# Shaping a nanobody against a winged helix-turn-helix regulator

The starting design is a nanobody that sits against a largely helical face of its target, a winged helix-turn-helix transcriptional regulator from unclassified Chloroflexota, possibly just one domain of it.

Target sequence: MKQLVLDNVAHRVWLGAEEILLTPREFAVLSYLIRYTGRLVTDTELLSVIWGSDDVIGDAALRTVIKRLRRKLGDDPKHPRYITTVWGHGYRFERQIE

Starting nanobody: EVQLVESGGGLVQPGGSLRLSCTTSTSLSDIDRAGWYRQAPGKQRELVASINFADIIKYADSMKGRFTISRDNARNTVFLEMNNLTTEDTAVYYCNALLPDSGNRLRDYWGQGTQVTVSS

All structures and binding effects here are computed estimates, untested by experiment. Numbering is sequential along each chain, with no antibody scheme.

In the binder's CDR1, D32 forms a salt bridge with target R35, while R33 hydrogen-bonds to target S48. In CDR2, F53 lies against target A28, S31, Y32, V49 and I50. In CDR3, P100 meets target Y36 and L106 meets target E45. Each candidate is built from and compared with the template, the best design so far.

## 1. Positions 33 and 54

What follows from R to G at position 33 and A to V at position 54? Predicted affinity is far lower, and no reliable pose emerges. Glycine cannot make the arginine's hydrogen bonds to target S48, and valine adds bulk where alanine rests on target A28. Either could be responsible.

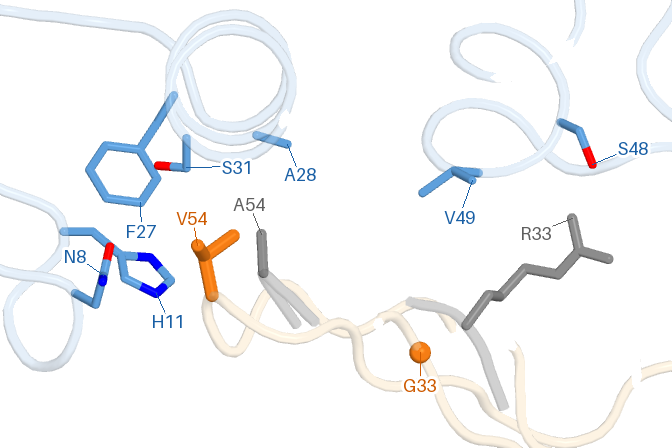
Binder positions 33 (R to G) and 54 (A to V) near target S48 and A28, with old side chains gray, new ones orange and target residues blue. Only one of the repeated predictions is pictured each time, with dashes for its possible hydrogen bonds; the text counts only contacts that most of the models share.

## 2. Positions 30 and 52

How about D to Y at position 30 and N to L at position 52? This candidate is a much poorer predicted binder, of uncertain placement. Binder D30 only grazes target R35, but N52 hydrogen-bonds to the backbone of target V49. Leucine's side chain cannot, which may explain part of the loss.

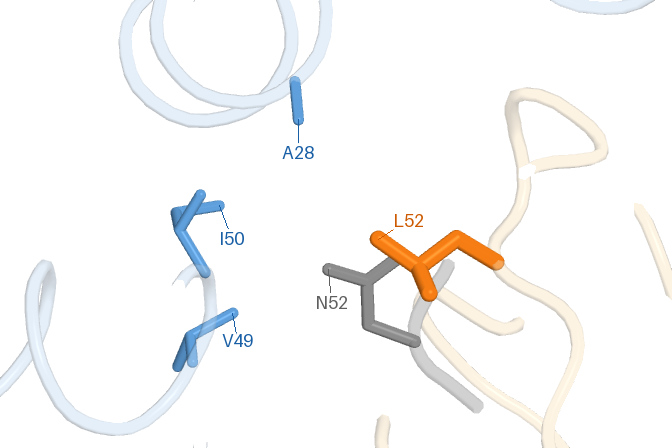
N to L at binder position 52, beside target A28, V49 and I50.

## 3. Position 32

What does D to L at position 32 do? Predicted affinity is about the same, so the template stands. Leucine gives up the salt bridge to target R35 and the hydrogen bonds to target Y32 and Y36, and a few neighboring contacts also go. It still packs against target Y32 and V49, suggesting that a nonpolar side chain can serve here.

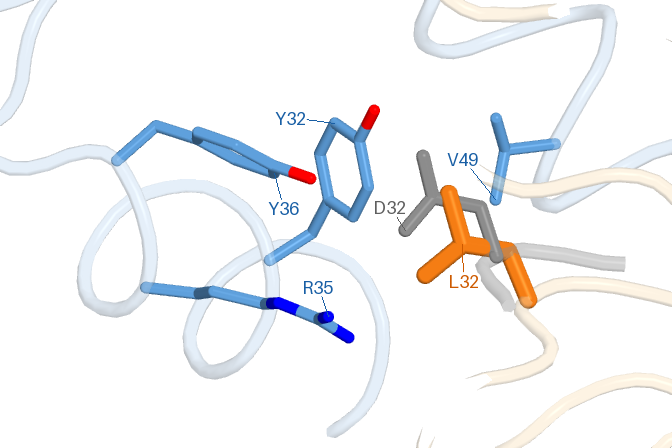
D to L at binder position 32, among target Y32, R35, Y36 and V49.

## 4. Position 33

And R to G at position 33 by itself? The predicted loss is large, with no dependable pose. Removing the side chain that bonds to target S48 is thus enough for a steep drop, without any replacement at position 54.

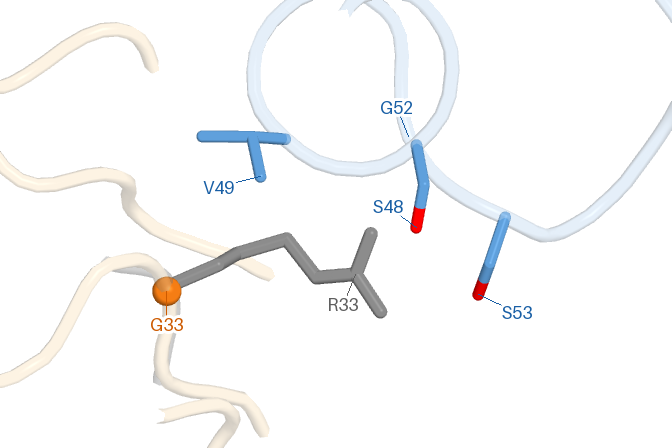
R to G at binder position 33, laid onto the template's pose near target S48 and V49.

## 5. Positions 33 and 56

Where do R to F at position 33 and I to L at position 56 lead? They are expected to hurt badly, and the pose is unresolved. Phenylalanine offers bulk but no hydrogen-bond donor for target S48. That seems a likelier cause than reshaping the CDR2 side chain against target R25 and A28.

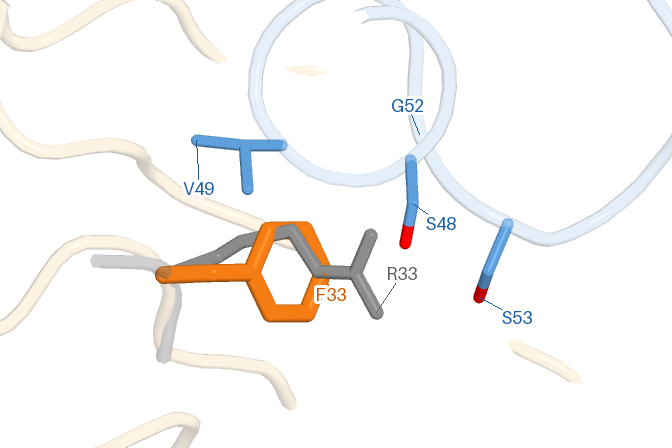
R to F at binder position 33, laid onto the template's pose near target S48 and G52.

## 6. Positions 33 and 104

What of R to K at position 33 with N to L at position 104? Predicted affinity is lower, and the placement is doubtful. Lysine keeps a positive charge for the site by target S48, while leucine removes a polar CDR3 group that brushes target R39. This pair alone cannot separate the effects.

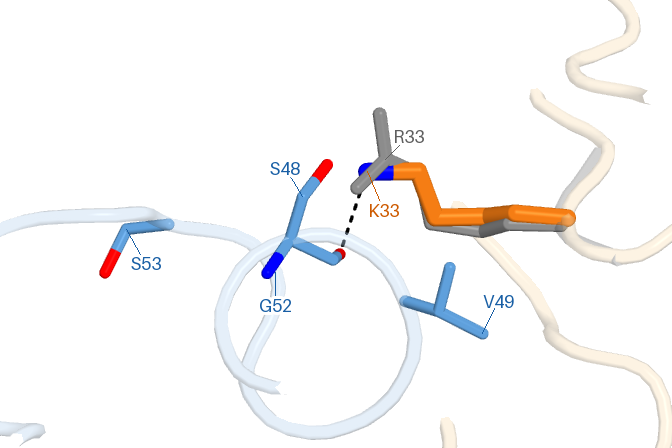
R to K at binder position 33, near target S48, V49, G52 and S53.

## 7. Position 33

How does R to K at position 33 fare alone? Predicted binding is essentially unchanged, and the template stays. Lysine keeps the hydrogen bond to the backbone of target S48, though the other bond to that serine goes, as does binder F53's contact with target I50. A long, positive donor appears sufficient. The previous loss therefore points to leucine at position 104, alone or in combination.

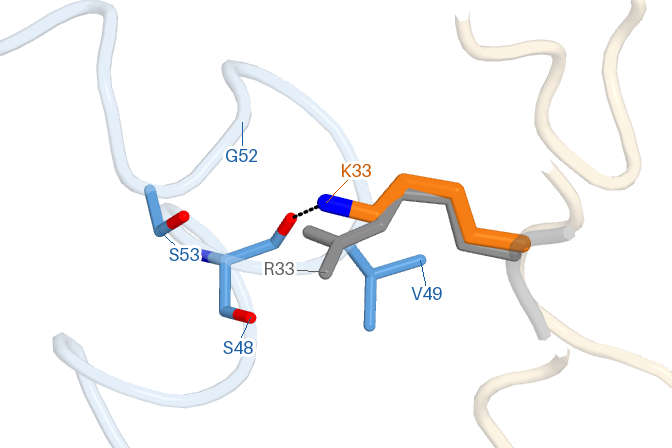
R to K at binder position 33, beside target S48 and V49.

## 8. Positions 33 and 53

What happens with R to G at position 33 and F to Y at position 53? Predicted affinity falls steeply, with no trustworthy pose. Tyrosine adds a hydroxyl to the ring lying against target A28, Y32 and V49. Since the glycine is already very costly alone, we learn little about tyrosine.

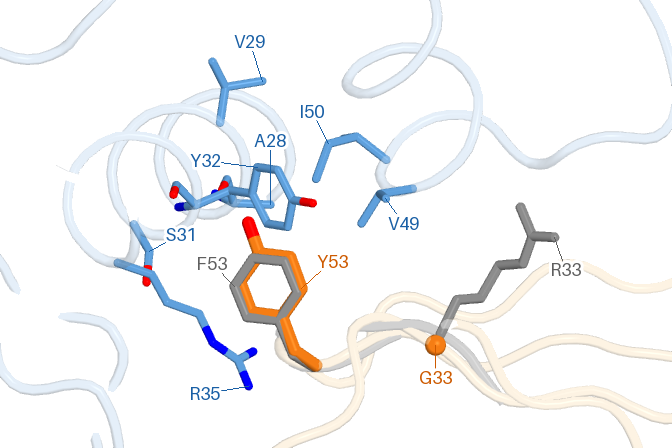
F to Y at binder position 53 and R to G at 33, laid onto the template's pose near target A28, Y32 and V49.

## 9. Position 106

What is the effect of L to F at position 106? It brings a large predicted loss and no clear placement. Leucine in CDR3 packs against target E45, and a broad, rigid ring may not fit the same space.

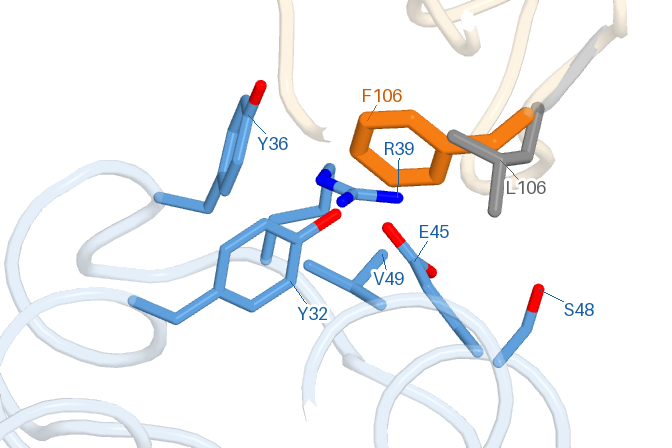
L to F at binder position 106, laid onto the template's pose near target E45 and V49.

## 10. Position 31

And I to D at position 31? The candidate is a far poorer predicted binder, with an uncertain pose. Isoleucine only skims target R35, so its contacts do not explain this. It may instead support the shape of CDR1, a role poorly suited to a charged group.

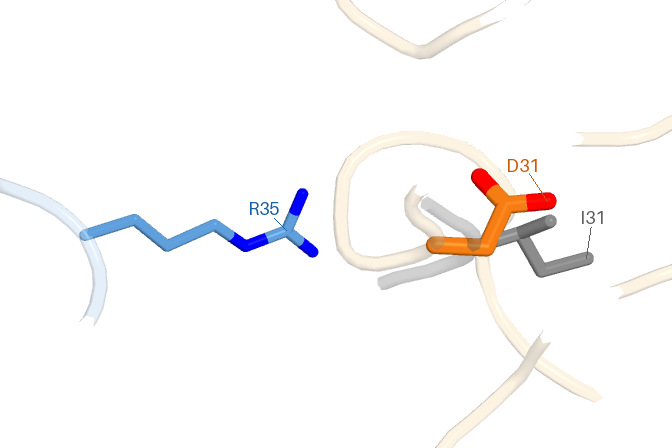
I to D at binder position 31, laid onto the template's pose near target R35.

## 11. Positions 104 and 106

What comes of N to S at position 104 and L to D at position 106? Predicted affinity is lower. Neither new residue holds a steady contact, and aspartate may be repelled by target E45, where leucine packs in the template. Binder D101 and R107 gain salt bridges to target R39 and E45 respectively, but these apparently do not compensate.

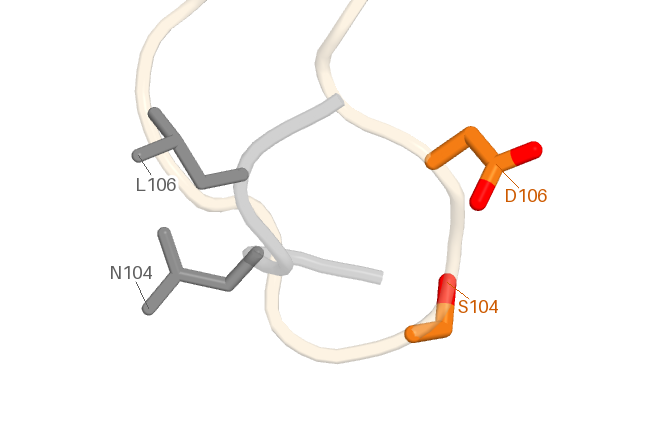
N to S at binder position 104 and L to D at 106, with the old binder laid onto the new pose and no target residue near enough to draw.

## 12. Positions 32 and 33

How do D to T at position 32 and R to L at position 33 compare? The predicted loss is severe, and no convincing pose appears. Threonine cannot form the salt bridge to target R35, nor can leucine bond to target S48. Because candidate 3 tolerates losing that salt bridge, position 33 is the stronger suspect.

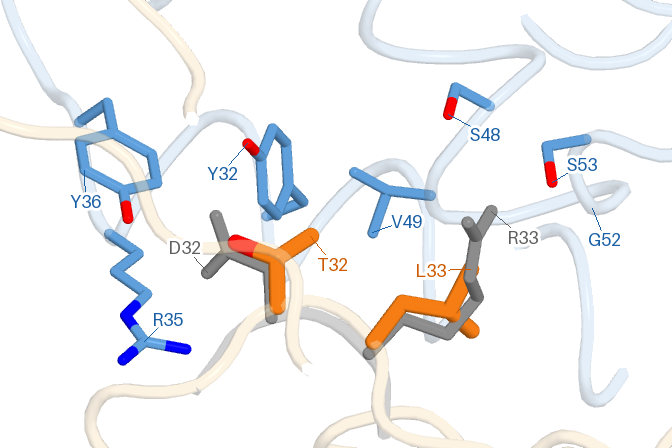
D to T at binder position 32 and R to L at 33, laid onto the template's pose near target R35 and S48.

## 13. Positions 52 and 100

What about N to Q at position 52 and P to F at position 100? Predicted affinity is much lower, and the placement is unreliable. The longer amide may overshoot the backbone of target V49, or the ring may crowd target Y36. Neither replacement is isolated.

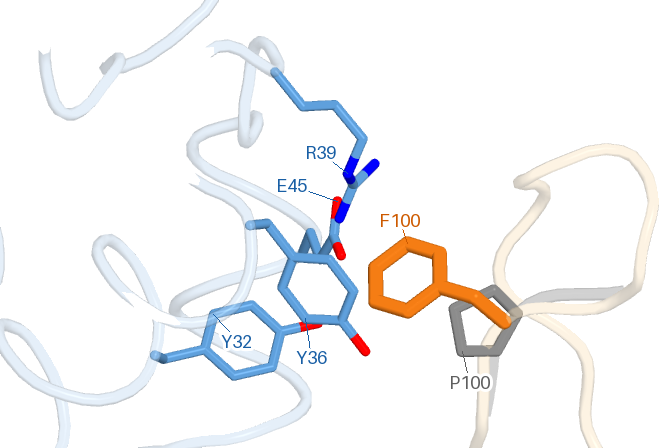
P to F at binder position 100, laid onto the template's pose near target Y36 and R39.

## 14. Position 98

What does L to E at position 98 bring? It is expected to hurt greatly, and leaves the pose in doubt. This CDR3 leucine lies lightly against target S48 and V49. Glutamate might be partly buried there, shedding water without finding a good partner.

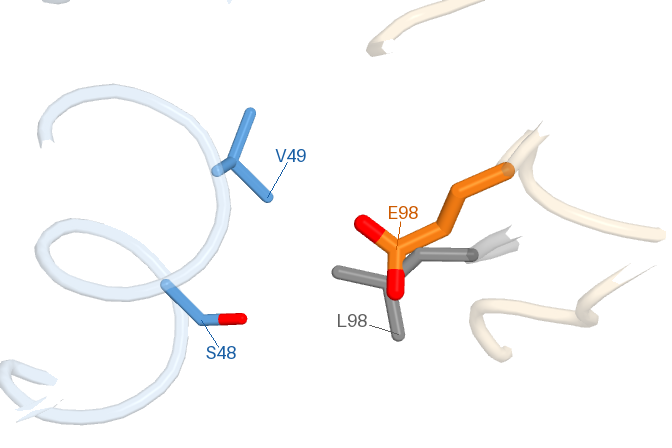
L to E at binder position 98, beside target S48 and V49.

## 15. Position 56

And I to L at position 56 on its own? Predicted affinity is higher, and this candidate becomes the template. Isoleucine packs against target R25 and A28, whereas leucine touches them more lightly and also reaches target P24 and I50. These faint contacts do not clearly explain the gain, but the result further implicates phenylalanine in candidate 5.

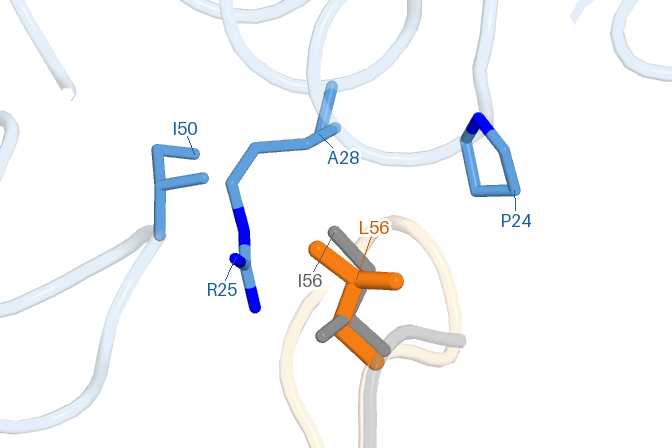
I to L at binder position 56, among target P24, R25, A28 and I50.

## 16. Positions 30 and 100

What follows from D to N at position 30 and P to L at position 100? The candidate is a better predicted binder, and both replacements enter the template. Asparagine grazes target R35 much as aspartate does. Leucine keeps the contact with target Y36 and extends to target R39.

Elsewhere, binder D32 stops packing on target Y36, while binder R33 gains hydrogen bonds to the backbone of target V49 and I50 and rests against target G52. That fuller engagement may help, though neither replacement can take sole credit.

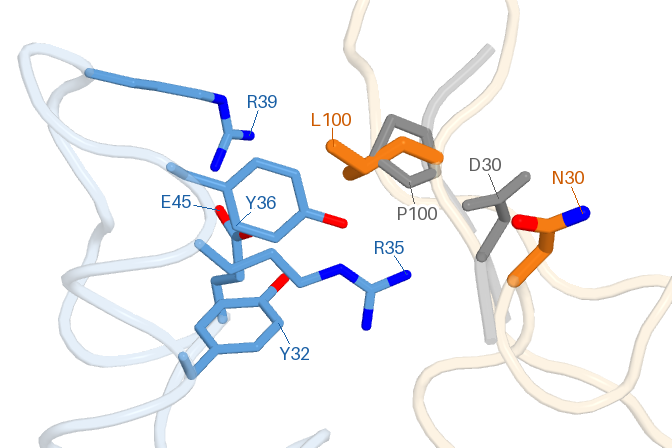
D to N at binder position 30 and P to L at 100, near target R35, Y36 and R39.

## 17. Positions 56 and 100

How do L to F at position 56 and L to Y at position 100 fare? Predicted affinity drops sharply, with no secure pose. In this template, binder L56 packs against target P24, R25 and A28, and L100 against target Y36 and R39. A ring may be too bulky at either site.

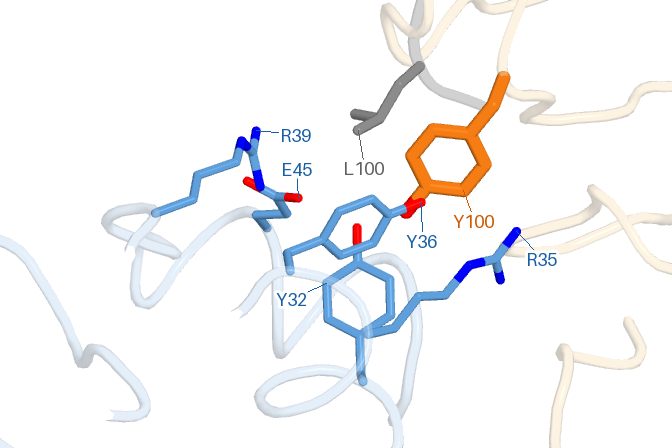
L to Y at binder position 100, laid onto the template's pose near target Y36 and R39.

## 18. Positions 32 and 102

What about D to P at position 32 and S to R at position 102? Together they give a predicted gain and are carried forward. Proline keeps the packing against target Y32 and V49, giving up the hydrogen bond to Y32 and the salt bridge to target R35. Binder L56 loses target A28, L100 loses target R39, and S29 loses its backbone bond to target R35.

Position 102 has no steady contact before or after, so contacts do not explain the gain. Proline may stiffen CDR1, but the replacements are not tested separately.

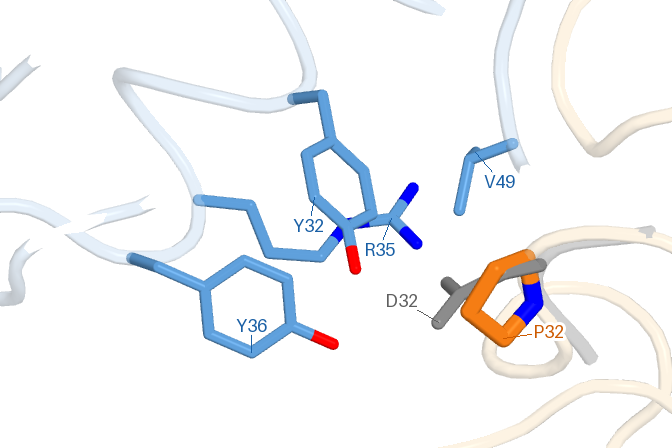
D to P at binder position 32, among target Y32, R35, Y36 and V49.

## 19. Position 56

What does L to I at position 56 do in this setting? Predicted affinity barely moves, and the template keeps leucine. Packing shifts from target P24 to R25, and binder R33 loses its bonds to the backbone of target S48 and I50. Leucine's earlier advantage seems to depend on the surrounding residues.

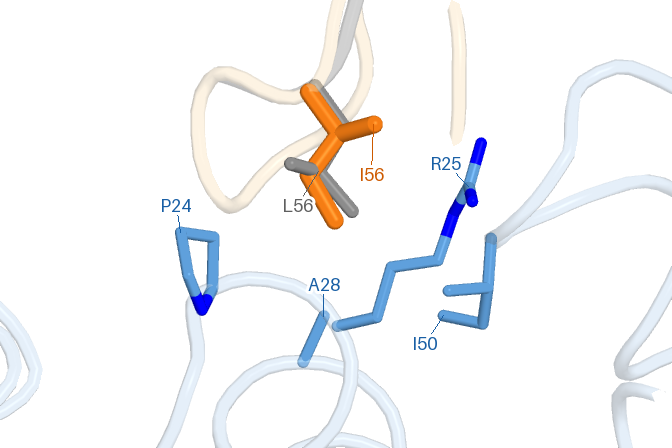
L to I at binder position 56, near target P24, R25, A28 and I50.

## What this target asks of a binder

The best design is candidate 18, carrying N30, P32, L56, L100 and R102. Its interface is confidently modeled, and its predicted affinity is far higher than the starting design's.

Final nanobody: EVQLVESGGGLVQPGGSLRLSCTTSTSLSNIPRAGWYRQAPGKQRELVASINFADLIKYADSMKGRFTISRDNARNTVFLEMNNLTTEDTAVYYCNALLLDRGNRLRDYWGQGTQVTVSS

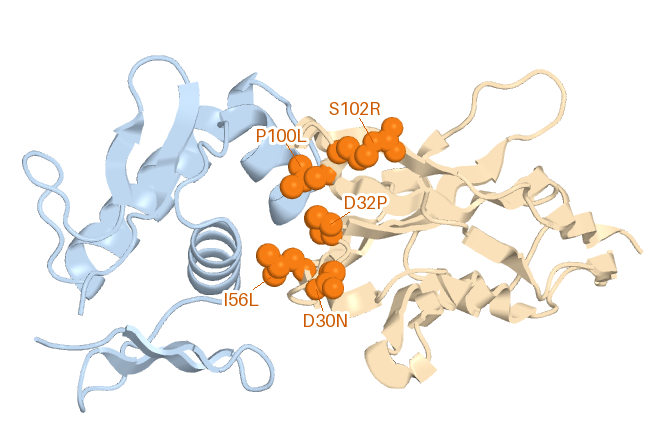
The final complex, with the target pale blue, the binder pale orange and side chains that differ from the start as orange spheres.

The predictions favor a long, positive hydrogen-bond donor at binder position 33. Arginine reaches the backbone of target S48, V49 and I50, and lysine serves about as well in the starting design. Nearby, binder N52 bonds to the backbone of target V49, and F53 covers the patch around target A28, Y32 and V49. Both persist throughout, though neither is varied alone.

Around these, the predictions favor moderately sized nonpolar side chains: proline at 32 against target Y32 and V49, leucine or isoleucine at 56 near target P24 and R25, and leucines at 98, 100 and 106 against target S48, Y36 and E45 respectively. The salt bridge to target R35 appears dispensable.

They argue against glycine at 33, acidic residues at 31 or 98, and phenylalanine at 106. Evidence from paired replacements also suggests avoiding nonpolar residues at 33, aromatic rings at 56 or 100, aspartate at 106, and the loss of asparagine at 52 or 104.